The starting design is a nanobody that lies against a mostly helical patch of a response regulator from Runella. Structures and binding effects here are all computational predictions, with no experimental measurements behind them.

Target: MKNEKVNIFYIDDDADDRMLFEEALAEVDKSIALTALEDADELLYILDNPPPVPYLIFVDLNMPRKNGYQLLKEIKSNQSFRRFPVLILTTSAEEEAIENARLLGANAFITKPSNFASLKAILNKCLKLDWNIASPHGFVIGAN

Starting nanobody: EVQLVESGGGLVQAGGSLRLSCVASGIFFDDDFLAWYRQPPGNERDWVATILEDGSVYADSVKGRFTVSRDNAKNTLYLQMNSLEPEDTATYYCWDFDYEIWGQGTLVTVSS

Numbering runs sequentially along each chain, without an antibody scheme. The binder's F33 in CDR1 and L52 in CDR2 cover the target's L103 and L104, while its T50 hydrogen-bonds to target N100. Framework residues Y37, W47 and D60 meet an acidic stretch of the target: E95, E96 and E99. From CDR3, F97 rests on target Y69, D98 forms a salt bridge with target K73, and E100 hydrogen-bonds to target N67. Every change is made in the binder, on the parent sequence, meaning the best design so far.

D98Y is predicted to impair binding. The aspartate pairs with target K73, whereas the tyrosine mutant cannot be placed on the target with confidence. A bulky ring may fit poorly at this polar site, though that is only an inference.

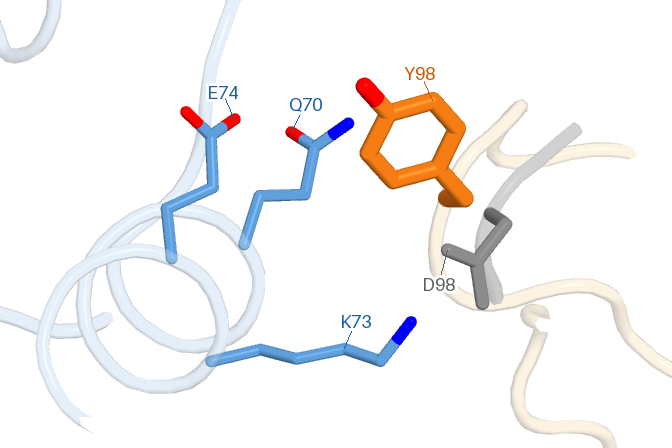
D98Y near target Q70, K73 and E74, with the old side chain gray, the new one orange and target residues blue. Throughout, dashed lines are the polar contacts of just the one model drawn; a bond that most other predictions lack is treated as absent in the text.

With G55N, predicted binding is stronger, and the mutant becomes the parent sequence. Glycine and asparagine both only graze target L103 from CDR2, so the contacts do not explain the gain.

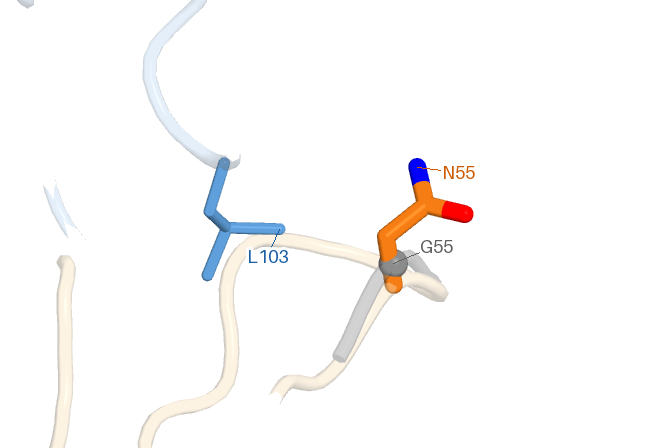
G55N beside target L103.

V57A+D98F+E100D brings a large predicted loss. In the parent, V57 lies against target E99 and L103, D98 pairs with target K73, and E100 reaches target N67. The mutant has no reliable pose, and any of the three changes could be responsible.

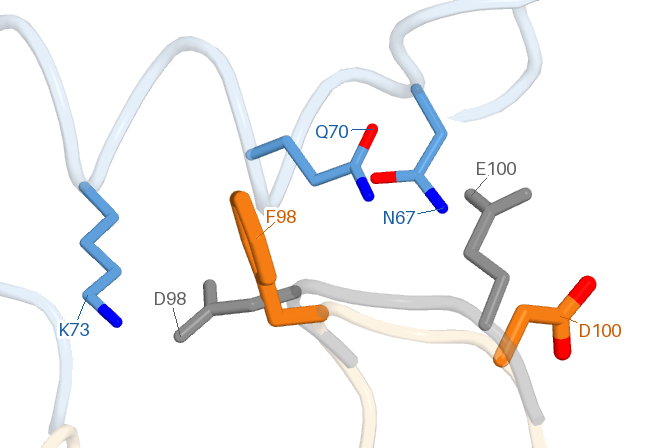
D98F+E100D with target N67, Q70 and K73.

F28T+F33M is predicted to improve binding, and both changes are carried forward. Position 28 makes no lasting contact either way. Methionine at 33 keeps the ring's contacts with target Y69, N100 and L104 but lets go of L103. A flexible hydrophobic chain may suit this spot, although neither change is tested alone.

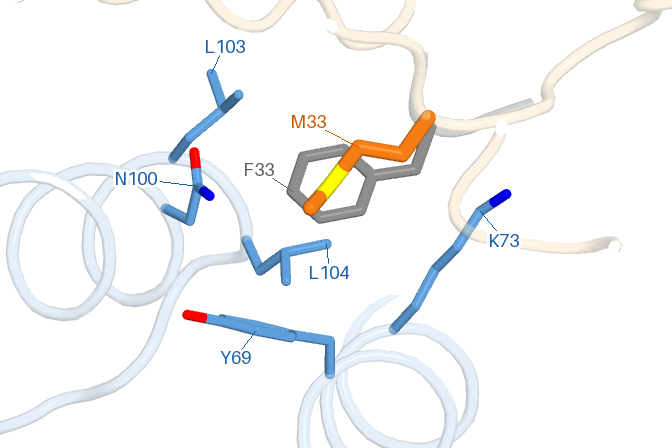
F33M among target Y69, K73, N100, L103 and L104.

For M33Y+S56M+Y58K, the modelled interaction gets much weaker. Tyrosine at 33 adds a hydrogen bond to target N100 but leaves Y69, while positions 56 and 58 stay peripheral. Hydrogen bonds from binder D31, D98 and E100 to target K73, Q70 and N67, respectively, disappear. A new local bond can evidently come with losses elsewhere.

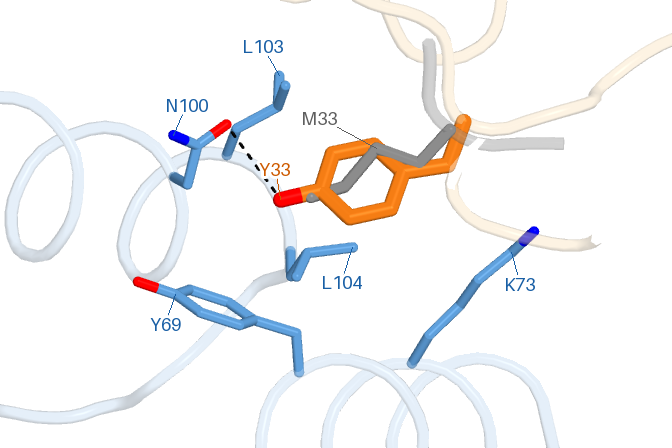
M33Y with target Y69, N100, L103 and L104.

T50S+D98N is predicted to be neutral, so the parent stays. Serine keeps the hydrogen bond to target N100 without threonine's packing, and binder M33 picks up target L103. Asparagine retains a backbone bond to target Q70, but target K73 loses both its salt bridge and its bond to binder D31. The salt bridge therefore seems dispensable, at least in this combination.

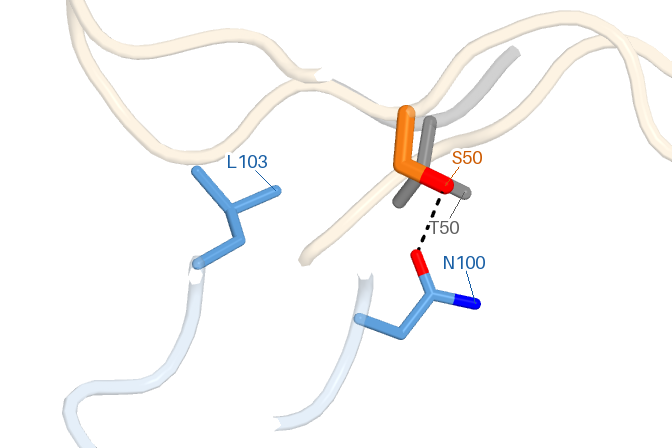
T50S beside target N100 and L103.

Predicted binding is weaker with F97L. Leucine still lies against target Y69, but the backbone hydrogen bond to target Q70 is gone. The flat phenyl ring may fill this space better than a branched chain.

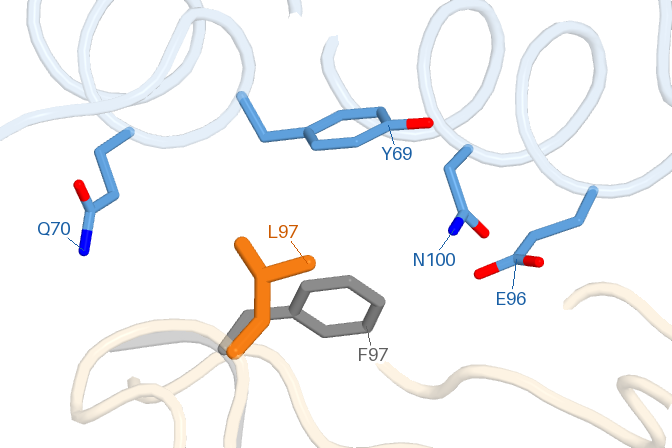
F97L with target Y69, Q70, E96 and N100.

T50A+N55I is predicted to be strongly deleterious. Alanine has no hydroxyl, so the hydrogen bond to target N100 vanishes, while binder I55 and M33 both settle against target L103. Since serine preserves that bond, the missing hydroxyl is a plausible cause, but the isoleucine cannot be excluded.

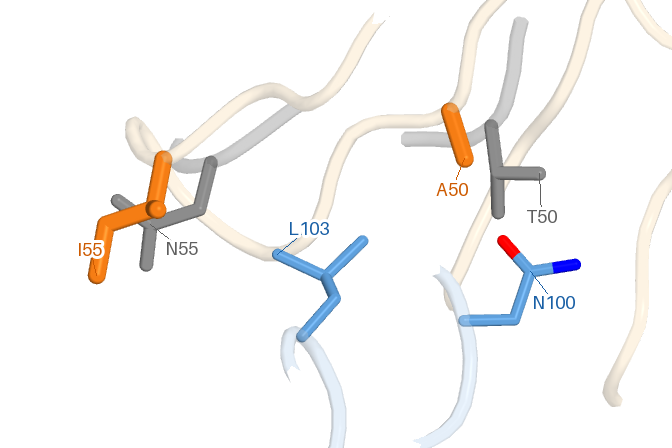
T50A+N55I beside target N100 and L103.

L52Y leaves predicted binding about the same and is not kept. Tyrosine covers target L103 and L104 as leucine does and also reaches K73. There appears to be room for a ring here, but little reward for it.

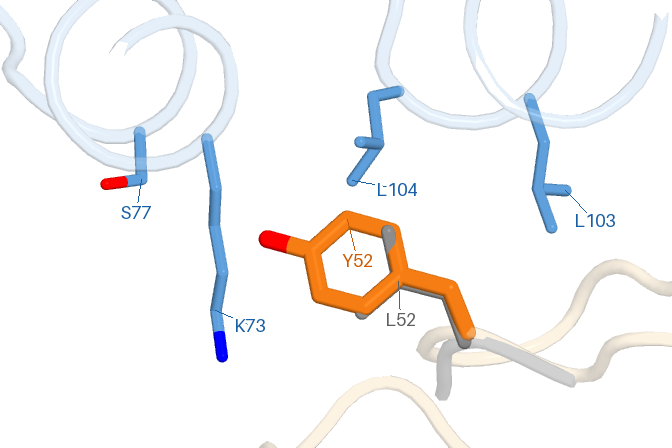
L52Y with target K73, S77, L103 and L104.

D32Y+S56V+F97W gives a predicted loss. Positions 32 and 56 still only brush target K73 and L103. Tryptophan stays on target Y69, but the backbone bonds from binder 97 and 98 to target Q70 go, as does the bond from binder E100 to target N67. The larger ring may displace CDR3, though it is not tested alone.

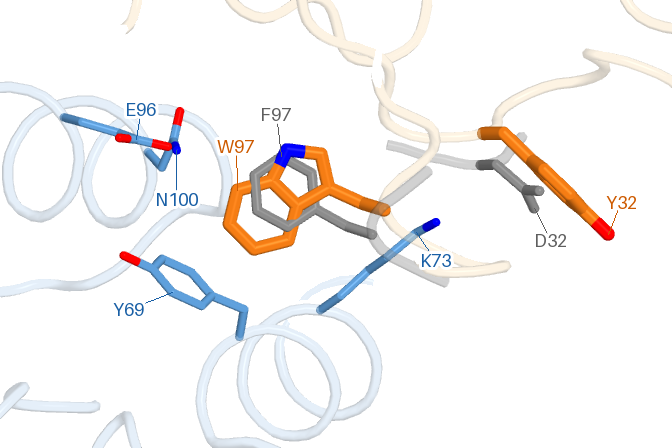
F97W+D32Y with target Y69, K73, E96 and N100.

The modelled interaction gets far weaker with D32Y+I51V+N55V. Positions 32 and 51 remain marginal, and valine at 55 now presses on target L103. These contacts do not account for the loss, but as with isoleucine, a branched hydrophobic residue at 55 accompanies a poor prediction.

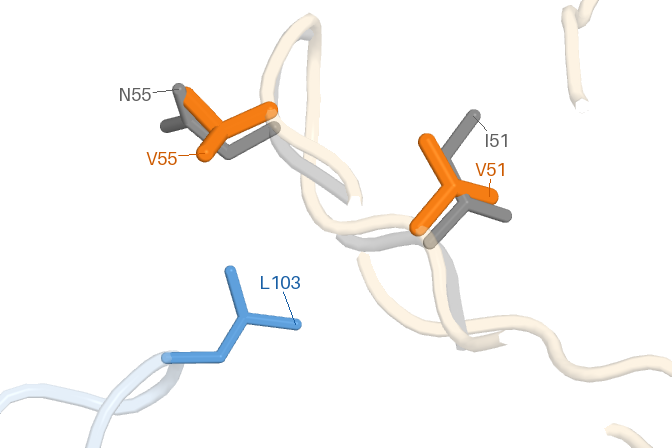
N55V+I51V near target L103.

T50S+Y58R+Y99N is predicted to be beneficial and becomes the parent sequence. Serine again holds target N100 with less packing, and binder M33 gains target L103. Arginine at 58, like tyrosine, only skims target E95, and binder position 99 has no stable contact before or after. The backbone bonds from binder F97 and D98 to target Q70 are lost, so they seem inessential. A positive charge near the acidic stretch could help, but lysine at 58 belongs to a much weaker prediction, and no one change can take the credit.

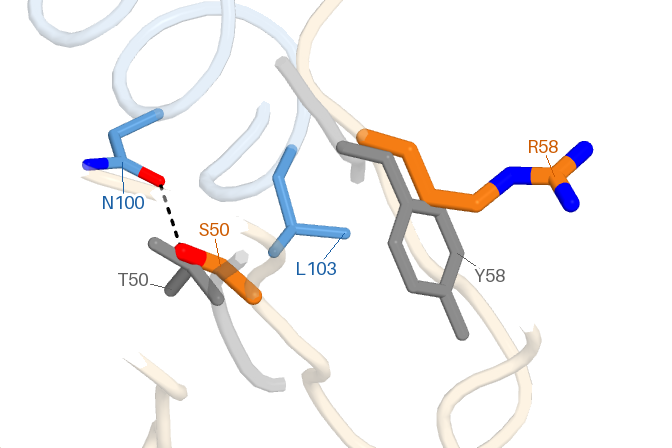
T50S+Y58R, with target N100 and L103.

D30E makes no real difference to predicted binding and is dropped. Neither acid engages the target steadily, so lengthening this CDR1 side chain probably has little to act on.

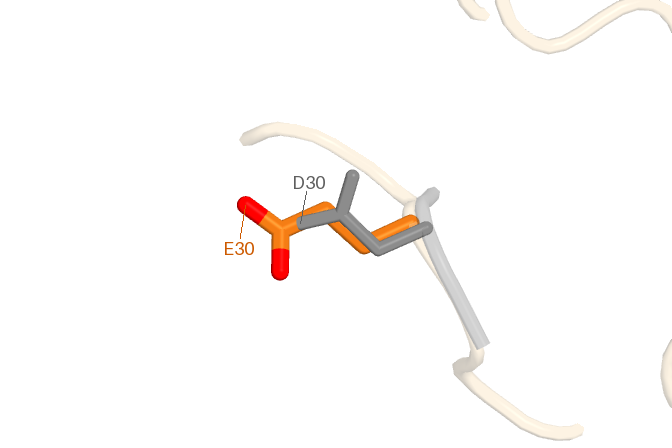
D30E, with no target residue close enough to be drawn.

A59H+E100Q is also predicted to be neutral, leaving the parent in place. Histidine packs against and hydrogen-bonds to target E95, which alanine hardly reaches, and binder F97 closes on target Y69 and Q70. Glutamine, however, gives up the bond that binder E100 makes to target Q70 in this parent. The gains and the loss may cancel.

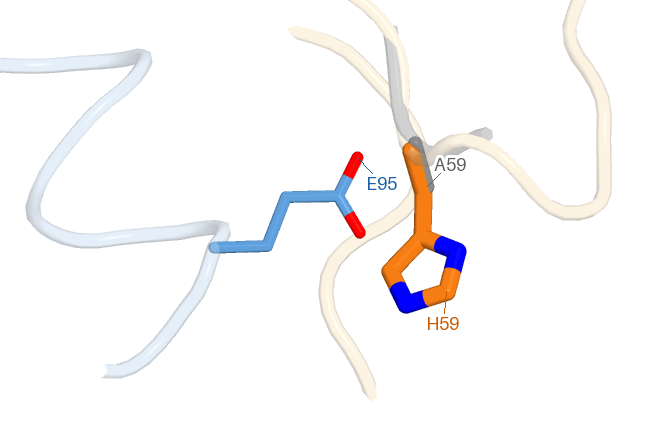
A59H beside target E95.

With L52Y+S56D, the modelled interaction is essentially unchanged, and neither change is kept. Tyrosine again adds target K73 to its contacts, while aspartate, like serine, sits at the fringe of target L103. Position 56 seems too peripheral for this charge to matter much.

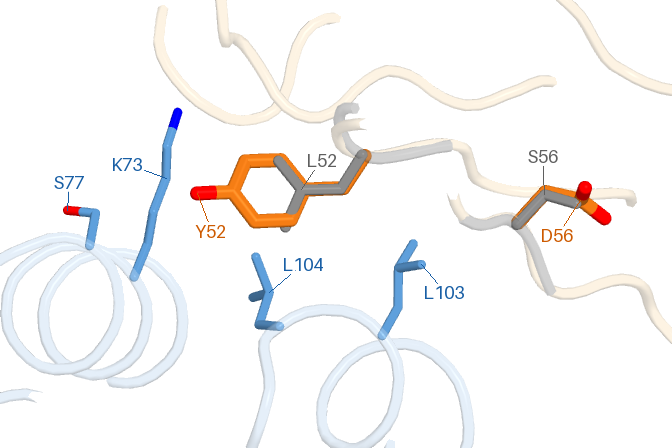
L52Y+S56D with target K73, S77, L103 and L104.

S50R+N55S+D98Q is predicted to impair binding severely. The parent's S50 bonds to target N100, its N55 grazes L103 and its D98 pairs with K73, but the mutant yields no trustworthy pose. Arginine may be too large for a site that accepts serine and threonine, although the other changes could contribute.

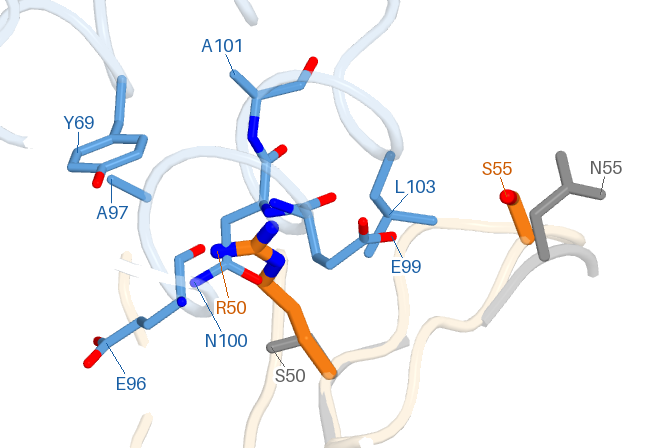
S50R+N55S laid onto the parent's pose, with target residues including E96, E99, N100 and L103.

For D32L+M33I+F97Y, predicted binding is weaker. Tyrosine at 97 packs against target Y69 and N100 and hydrogen-bonds to E96 and N100, where the parent's phenylalanine makes only glancing contact. Isoleucine at 33, however, trades target N100 and L103 for Y69 and K73, and binder E100 loses its bond to target Q70. Position 32 stays marginal. The shift at 33 may outweigh the new bonds, but the effects cannot be separated.

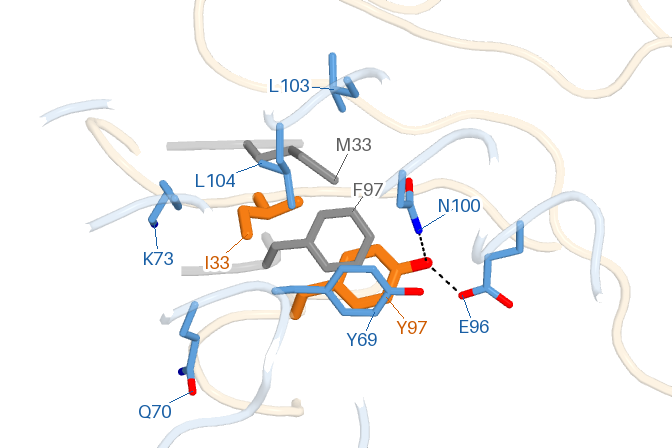
M33I+F97Y with target Y69, Q70, K73, E96, N100, L103 and L104.

M33K+F97H produces a large predicted loss. The parent's M33 covers target N100, L103 and L104 and its F97 lightly touches Q70 and N100, whereas the mutant's placement is uncertain. Putting a charge against two leucines is a plausible cost, though the histidine may share the blame.

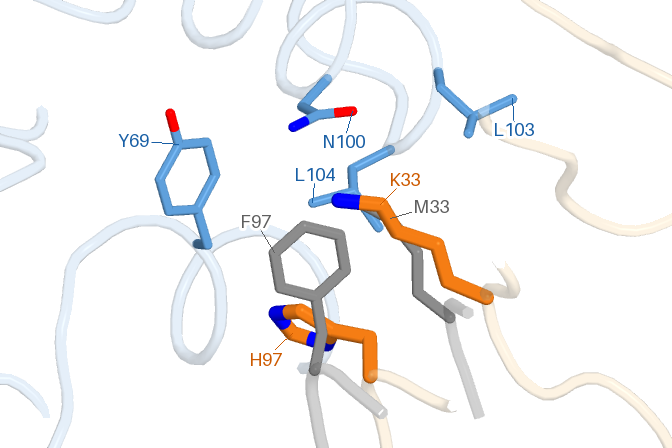
M33K+F97H with target Y69, N100, L103 and L104.

The best design overall carries F28T+F33M+T50S+G55N+Y58R+Y99N. Its predicted binding is much stronger than that of the starting design, and its interface is modelled with confidence.

Final nanobody: EVQLVESGGGLVQAGGSLRLSCVASGITFDDDMLAWYRQPPGNERDWVASILEDNSVRADSVKGRFTVSRDNAKNTLYLQMNSLEPEDTATYYCWDFDNEIWGQGTLVTVSS

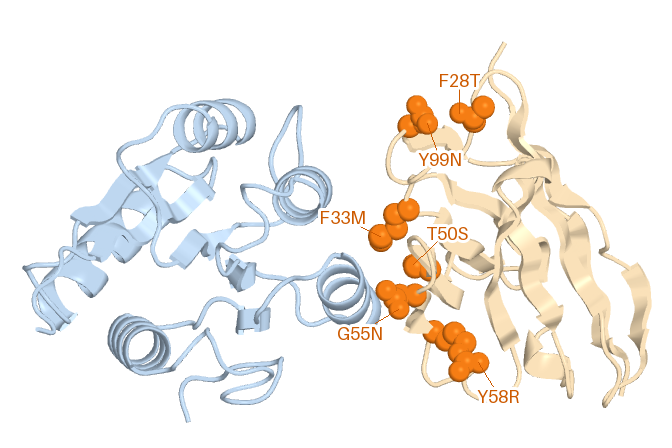
The final complex, with the target pale blue, the binder pale orange and side chains that differ from the start as orange spheres.

On this target, the predictions favor hydrophobic cover for L103 and L104, supplied by binder M33, L52 and V57, with tyrosine tolerated at 52. They favor a small hydroxyl side chain at binder 50 to hydrogen-bond to target N100, asparagine at 55 and phenylalanine at 97. Target K73 is met by the backbone of binder D31 and by D98, where a small polar side chain appears sufficient, and target Q70 by binder E100. Framework Y37, W47 and D60 line the target's acidic stretch, but are never varied, so their preferences are unknown.

The predictions argue against tyrosine at binder 98 and leucine at 97. Less certainly, since these changes come in groups, they disfavor alanine or arginine at 50, branched hydrophobic residues at 55, lysine, tyrosine or isoleucine at 33, and other rings at 97. Extra contact alone is a poor guide, since several mutants gain packing or hydrogen bonds with no predicted benefit.